# Side-chain changes in a nanobody against a Novosphingobium PilZ domain protein

Target, a PilZ domain-containing protein from Novosphingobium: MSVEIPRRAQRRAVVLPAQCRTTNGLRDSGEISDISTQGCCIRTETLMLRVGSRVIIRPDGMEALGGTVRWIAGDCAGLEFDRAIYGPIVDHLVRLHEQGAQIPVSRD

Starting nanobody (VHH): DVQLVESGGGLVQPGGSLRLSCAASESIASYLVMAWYRQGPGEQRELVAVIFRDGESDYADSVKGRFTISRDNAKNMVYLLMSNLRPEDTAVYYCNRYYGGPWGQGTQVTVSS

A model of the two together, with the target as the first chain:
């Protein structure tokens, strides 16, 4: 087993609301469906993104993250961040925003 | 816009301790992450510590075990307790939201050998 094999770029499933805008000022709401230290997949409500679009996203409670759309698949835009996110922050976001993995205790 | 004012820096001998303070102009309780950064002479600003809304924290390897980040939501403050300081900790220290802007003036920490 090699400790040199990177694991920090793996995409992790989330349901994470974010505000988004283009560099020319168009704004929209969006939802991030997966995230890694290097990028995310985001679905916008009204904003039409295409490969090469520069976008700025602001996930709930965080400052803006700049990035470039690298691919489009269906209603999802694959974004590559300008700077990698510190890994423990991605871990924390995943824990907070995959609440479906935390099974509620209910009765009836 | 939130304004952040850093204080508590100064000149300290190696092995010494300092407590940095960050006063925010508005509530920080809703911010998922508050952070301390530092920028040494001629260097890029680097992340030092983060504290999450639920109180968990994490640290850069270079300061782990020596620095402690905390927050006081009632006083709208974030702190960085620095112990066992080394000359390489010399920098201007800034607090902010994670990857936040705008930046405050920062507070200078100088560890003199």
């Amino acid at each position: 087993m090699s400790v040199e094999i990177p694991r920090r770029a793996q995409r992790r499933a989330v349901v994470l609301p974010a505000q988004c805008r283009t560099t020319n000022g168009l704004r929209d709401s969006g939802e991030i469906s997966d995230i890694s230290t290097q990028g995310c997949c985001i679905r916008t409500e009204t904003l039409m993104l295409r490969v090469g679009s520069r976008v700025i996203i602001r996930p709930d409670g965080m400052e803006a993250l700049g990035g470039t759309v690298r691919w489009i698949a269906g209603d999802c835009a694959g974004l590559e961040f300008d700077r990698a996110i510190y890994g423990p922050i991605v871990d924390h976001l995943v824990r907070l925003h995959e609440q479906g993995a935390q099974i509620p205790v209910s009765r009836d | 816009d939130v304004q952040l004012v850093e204080s508590g820096g100064g000149l300290v001998q190696p092995g010494g301790s300092l407590r940095l303070s960050c006063a925010a102009s508005e509530s920080i309780a809703s911010y998922l992450v508050m952070a301390w950064y530092r920028q040494g002479p001629g260097e890029q600003r680097e992340l030092v510590a983060v504290i999450f809304r639920d109180g968990e924290s994490d640290y850069a390897d270079s300061v782990k075990g020596r620095f402690t980040i905390s927050r006081d939501n009632a006083k709208n403050m974030v702190y960085l307790l620095m112990s066992n300081l080394r000359p390489e900790d010399t920098a201007v220290y800034y607090c902010n939201r994670y990857y936040g802007g705008p930046w405050g003036q920062g507070t200078q920490v100088t560890v003199s050998s």

The site combines a target helix (P88, I89, H92, L93, R95, L96), loop residues 60–64 and 83–86, and L65 on a strand. The nanobody's CDR2 faces mainly the helix and target Y86, CDR3 lies against both loops, and CDR1 reaches target G61 and the helix. Numbering runs sequentially along each chain, without an antibody scheme.

All structures and binding outcomes here are computed, with no measured affinities behind them. Each mutant is made from and compared with the baseline, meaning the best design so far. Changes are always in the binder, and target residues are marked as such.

## F52→M

F52→M in CDR2 is predicted to leave the complex about as stable as before. Methionine covers target I89 and H92 just as the phenyl ring does, and binder E56 picks up a hydrogen bond to that histidine. A long, flexible hydrophobic side chain can apparently stand in for the ring, but with no clear gain the baseline keeps F52.

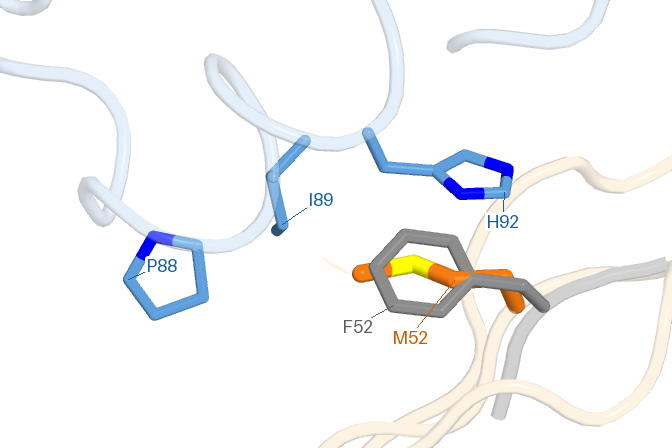
F52→M beside target P88, I89 and H92, with the old side chain in gray, the new one in orange and target residues in blue. Dashes in these pictures mark polar contacts in a single prediction; the discussion ignores those that don't recur across predictions.

## F52→V + Y99→L

Together, F52→V and Y99→L are predicted to destabilize the complex. In the baseline, CDR3's Y99 rests against target L65 and R83 and hydrogen-bonds to the backbone of target A84. Leucine has no polar tip for that bond, and valine has less reach than F52. Either could matter, but the mutant cannot be placed reliably, and it is dropped.

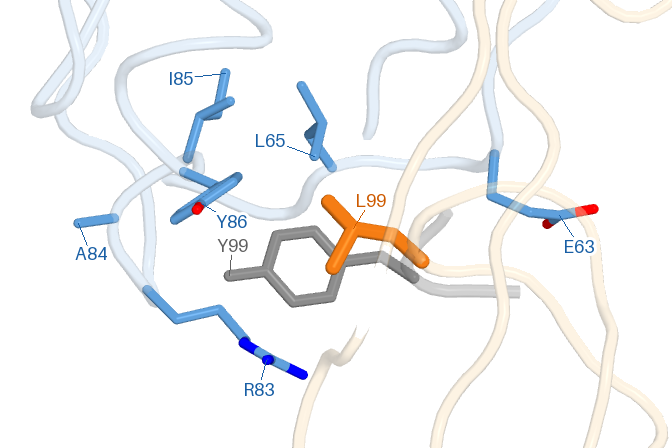
Y99→L with target L65, R83 and A84.

## G101→S

With G101→S in CDR3, predicted stability is essentially unchanged. Glycine makes no consistent target contact, and serine only grazes target E63. The position seems peripheral, and the baseline stays as it is.

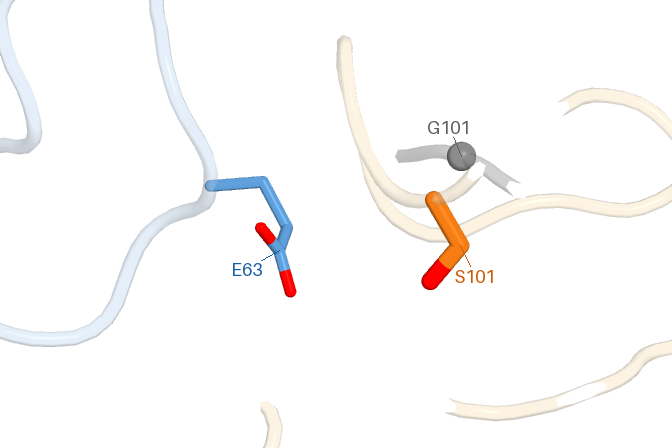
G101→S near target E63.

## Y98→L + G100→Y

The CDR3 pair Y98→L + G100→Y is predicted to destabilize the complex. Y98 normally nestles among target M62, I85, Y86 and I89 and hydrogen-bonds to the backbone of that Y86. Leucine gives up both ring and hydroxyl, while tyrosine adds bulk where G100 just brushes target E63. No dependable binding mode emerges to separate these effects, and neither change is kept.

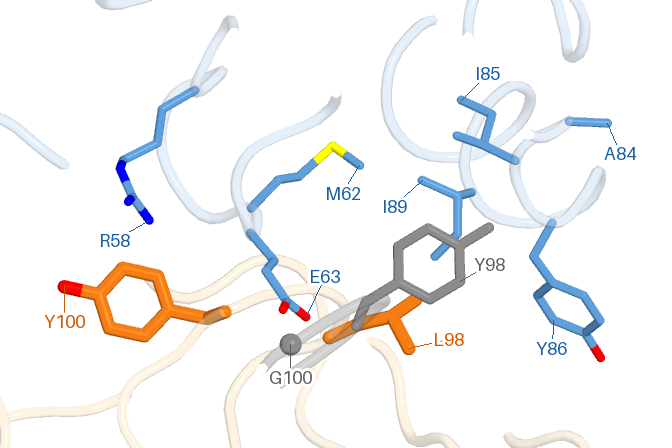
Y98→L + G100→Y with target M62, E63, I85, Y86 and I89.

## R53→T + Y98→D

Combining R53→T in CDR2 with Y98→D also lowers predicted stability, so both are discarded. R53 has no persistent target contact in this baseline. Aspartate would put a short, charged group into Y98's largely hydrophobic surroundings, which is a plausible cost. That remains an inference, since the mutant's placement is uncertain and R53 could matter indirectly.

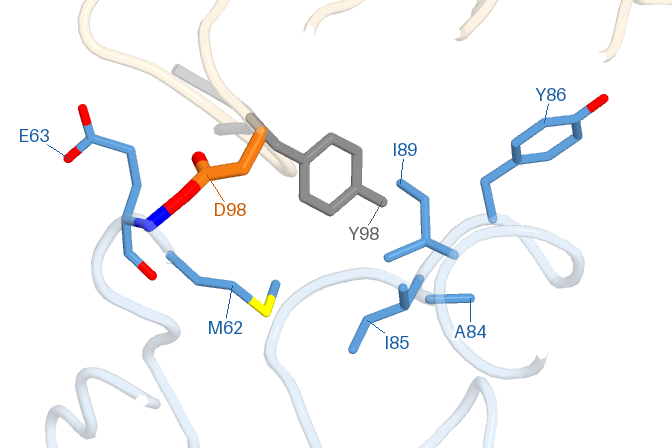
Y98→D with target M62, I85, Y86 and I89.

## E56→D + Y98→E

The mutant E56→D + Y98→E is predicted to destabilize the complex. CDR2's E56 forms a salt bridge with target R95, and aspartate keeps the charge on a shorter arm. Glutamate at 98 again offers a carboxylate to a nonpolar patch. The model settles on no clear arrangement, leaving the fate of the salt bridge unknown, and the baseline stands.

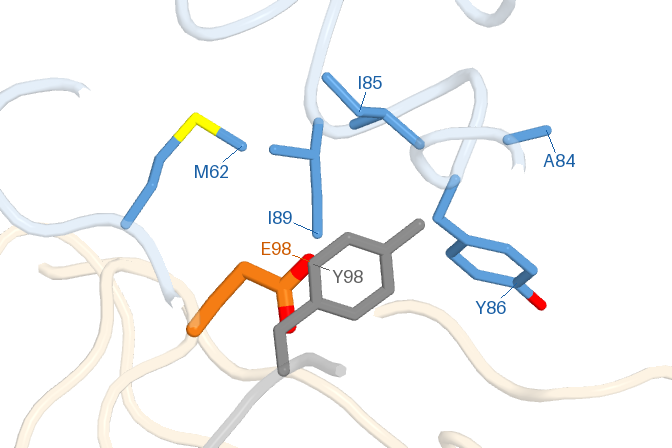
Y98→E with target M62, I85, Y86 and I89.

## F52→I + Y99→G

Predicted stability falls with F52→I + Y99→G. Glycine removes the entire side chain that meets target L65, R83 and A84. Isoleucine stays hydrophobic, but its branched shape may cover target I89 and H92 less well. Without a trustworthy model of the complex, neither can be singled out, and both are set aside.

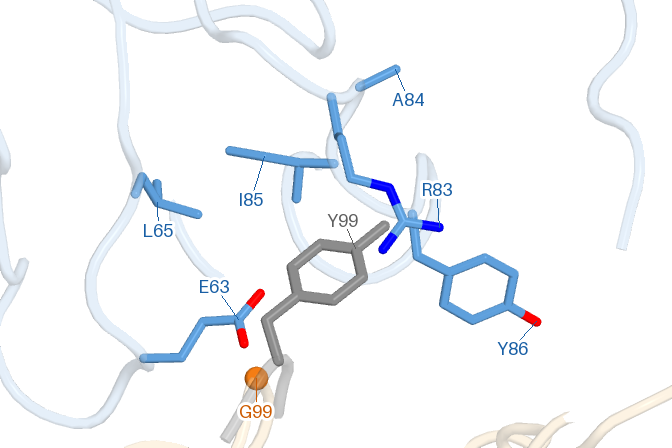
Y99→G with target L65, R83 and A84.

## R97→H + G100→K

In CDR3, R97→H + G100→K is predicted to destabilize the complex and is not retained. R97 lies against target E63 and forms a salt bridge with it, which the shorter, mostly neutral histidine is poorly suited to reproduce. Lysine supplies a positive charge nearby, but the pair still gives no well-defined docking.

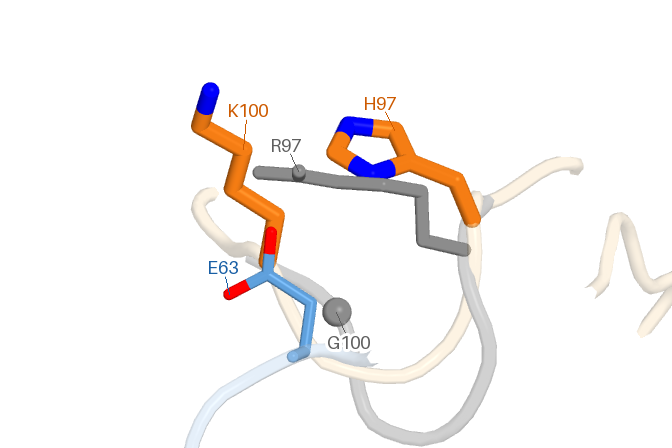
R97→H + G100→K near target E63, with the mutant laid onto the earlier design's pose.

## F52→I + D58→F

The CDR2 changes F52→I + D58→F give a complex predicted to be less stable. D58 touches target Y86 and P88 and hydrogen-bonds to the tyrosine. Phenylalanine cannot make that bond and needs more room, while isoleucine again replaces the ring facing the helix. The mutant's position on the target is unresolved, and the baseline keeps both original residues.

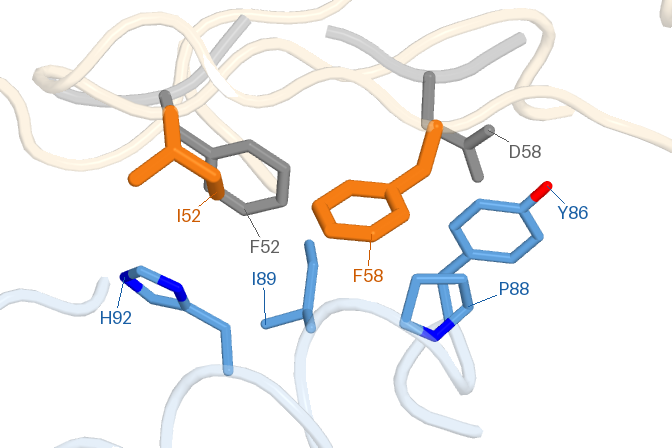
F52→I + D58→F with target Y86, P88, I89 and H92.

## Y31→F + D58→Q

Y31→F + D58→Q is predicted to stabilize the complex, and it becomes the baseline. In CDR1, Y31 only skims target G61, and F31 has no regular contact. Q58 still touches target P88 but loses the hydrogen bond and packing with target Y86, so that bond is evidently dispensable. Removing a charge beside a nonpolar surface may help, but the contacts do not explain the gain, and neither change can be credited alone.

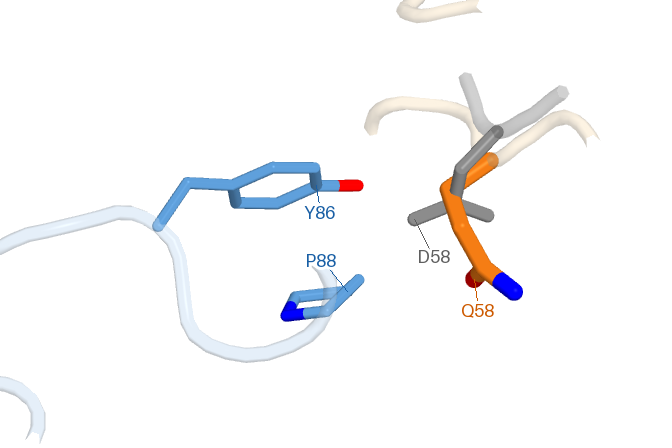
D58→Q beside target Y86 and P88.

## R97→N

On its own, R97→N is predicted to destabilize the complex severely. Asparagine is short and neutral, so it cannot replace the salt bridge to target E63, and no credible bound arrangement is found. As with histidine here, the likely problem is lost reach and charge. R97 stays.

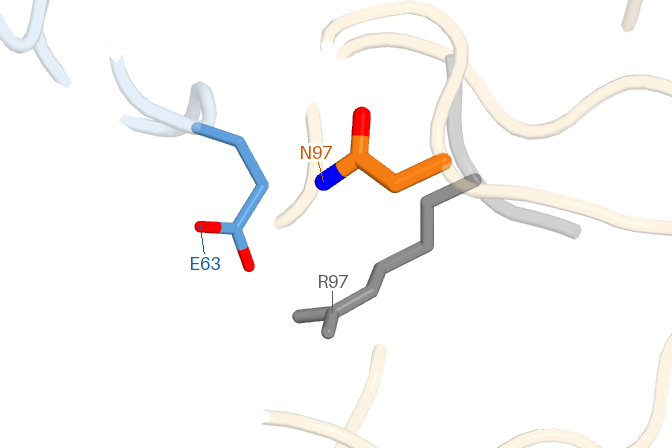
R97→N near target E63.

## L32→G + F52→D

A large predicted destabilization follows L32→G + F52→D. In this baseline, CDR1's L32 sits against target G61, M62, H92 and L93, bridging loop and helix. Glycine strips away that side chain, and aspartate brings charge toward target I89. The mutant has no reliable placement, plausibly because it gives up so much hydrophobic surface, and is rejected.

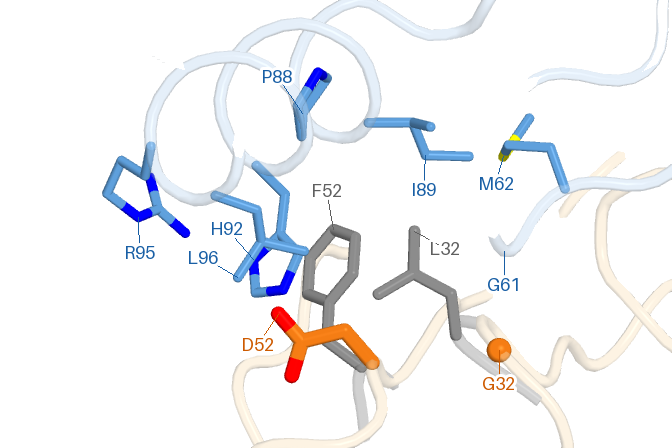
L32→G + F52→D with target G61, M62, I89 and H92, the mutant laid onto the earlier design's pose.

## Y99→R

The single change Y99→R is predicted to stabilize the complex and joins the baseline. Just before this change, Y99 contacts target L65 and R83, with its hydrogen bond now going to the R83 backbone. Arginine keeps that packing and bonds to the backbones of both target R83 and A84. Its long stem and hydrogen-donating tip seem to suit this spot well enough to outweigh the nearby positive charge of target R83.

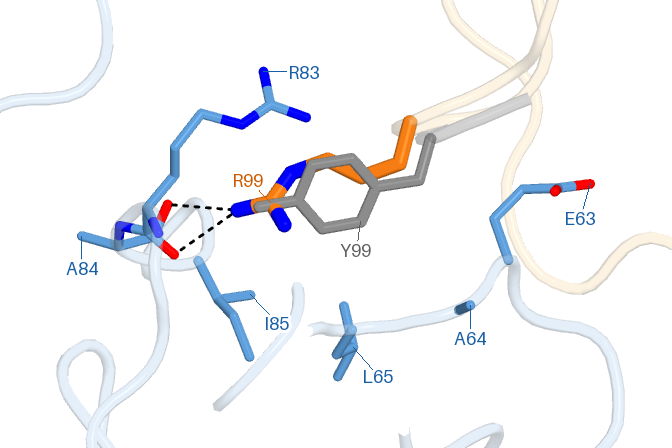
Y99→R with target L65, R83 and A84.

## D54→T + G100→H

D54→T + G100→H is predicted to destabilize the complex sharply. Yet CDR2's T54 packs against target H92, which aspartate hardly reaches, and H100 gains packing and a hydrogen bond with target E63. These added contacts do not account for the loss. CDR3 may need glycine's backbone freedom, which would fit the tyrosine and lysine mutants too, though each carries another change. Both changes are dropped.

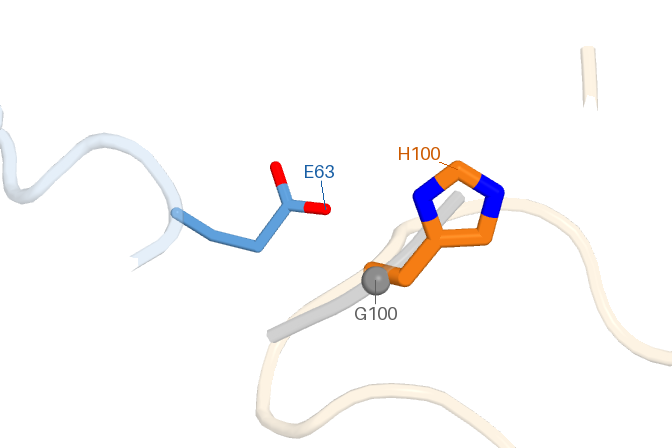
G100→H beside target E63.

## F52→T + R99→Q

With F52→T + R99→Q, the complex is predicted to be far less stable. Threonine offers target I89 and H92 little hydrophobic surface. Glutamine can donate hydrogen bonds but may be too short to reach the target backbone as arginine does. The docking is too uncertain to confirm either idea, and F52 and R99 remain.

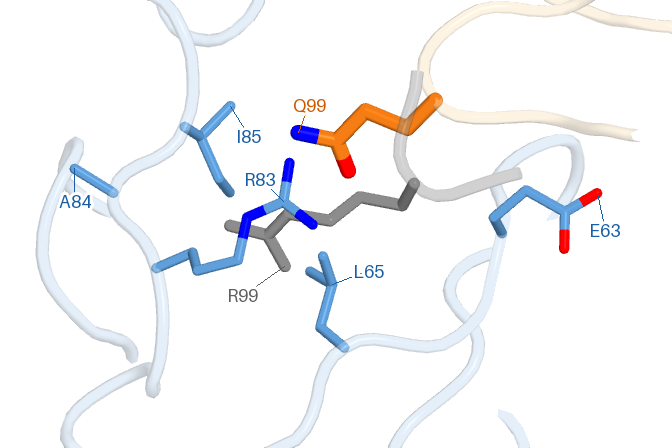
R99→Q with target L65, R83 and A84.

## Q58→S + G101→E

The pair Q58→S + G101→E is predicted to stabilize the complex and is carried forward. Serine retains the contact with target P88, while E101, like glycine, stays without a lasting target contact. A smaller side chain at 58 or a shift in CDR3's shape or charge could contribute, but the contacts offer no clear reason.

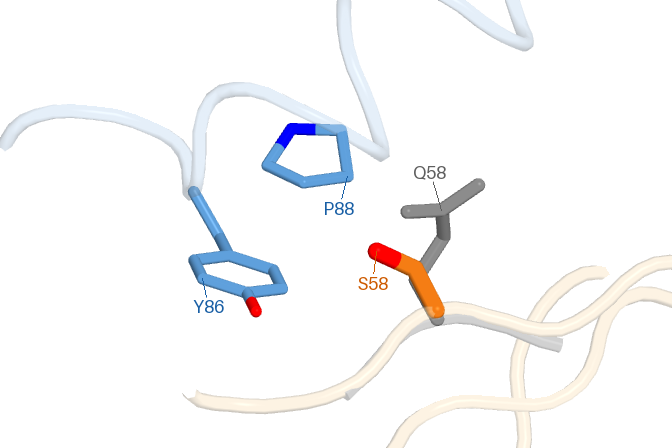
Q58→S beside target Y86 and P88.

## Y98→F

Y98→F is predicted to destabilize the complex greatly, although it removes only a hydroxyl. The hydrogen bond to the backbone of target Y86 disappears, along with packing against target M62, I85 and Y86, leaving the ring touching target I89. The hydroxyl probably holds the ring in place, consistent with the losses in the leucine, aspartate and glutamate mutants. Y98 is retained.

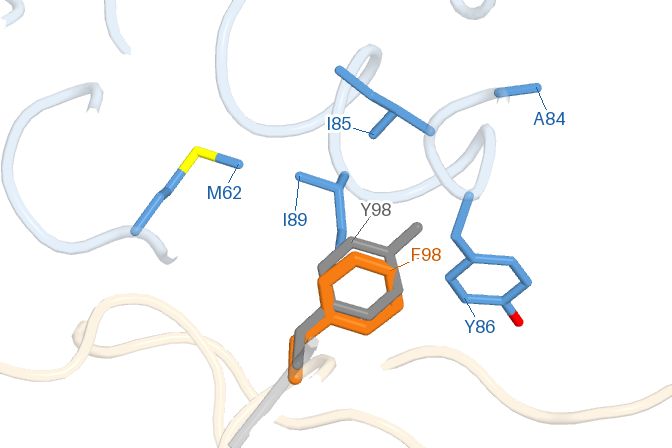
Y98→F with target M62, I85, Y86 and I89.

## R53→P

For R53→P, the prediction is a strong destabilization. Arginine only brushes target D60 and G61, and proline makes no regular contact, but CDR1 shifts. The backbone hydrogen bond to target G61 passes from binder L32 to V33, L32 stops packing against that glycine, and V33 loses target I89. Proline's rigid backbone may distort CDR2 and disturb the neighbouring loop. The baseline keeps R53.

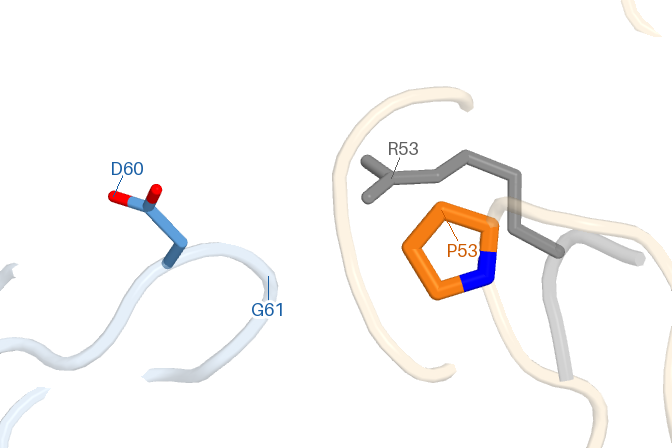
R53→P near target D60 and G61.

## The resulting design

The best design carries Y31→F + D58→S + Y99→R + G101→E relative to the start. Its complex is predicted to be much more stable, with moderate confidence in the modelled interface.

Final sequence: DVQLVESGGGLVQPGGSLRLSCAASESIASFLVMAWYRQGPGEQRELVAVIFRDGESSYADSVKGRFTISRDNAKNMVYLLMSNLRPEDTAVYYCNRYRGEPWGQGTQVTVSS

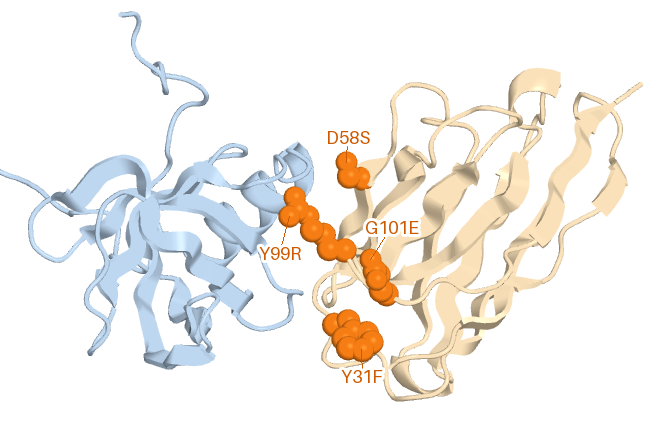
The whole final complex, with the target in pale blue, the binder in pale orange and side chains that differ from the start as orange spheres.

## What this target wants from a binder

The predictions favor a CDR3 with three complementary side chains, each supported by a single change. Arginine at 97 pairs with target E63. Tyrosine at 98 fills the patch of target M62, I85, Y86 and I89 while its hydroxyl bonds to the backbone. At 99, arginine does better than tyrosine, lying along target L65 and bonding to the backbone of target R83 and A84.

Against target I89 and H92, the models favor a sizeable hydrophobic residue at 52, either phenylalanine or methionine. The best design also keeps L32 between target G61 and the helix, V33 against target I89, framework L47 and CDR2's V50 against target Y86, and E56 paired with target R95, though none is changed alone. A neutral polar residue at 58 suits target P88 in both improved pairs, and position 101 tolerates serine or glutamate.

The clearest things to avoid are losing the hydroxyl at 98, a short neutral residue at 97, and proline at 53. Small or β-branched residues at 52, short ones at 99 and bulky ones at 100 also accompany lower predicted stability, but only in combinations, so those cautions are less certain.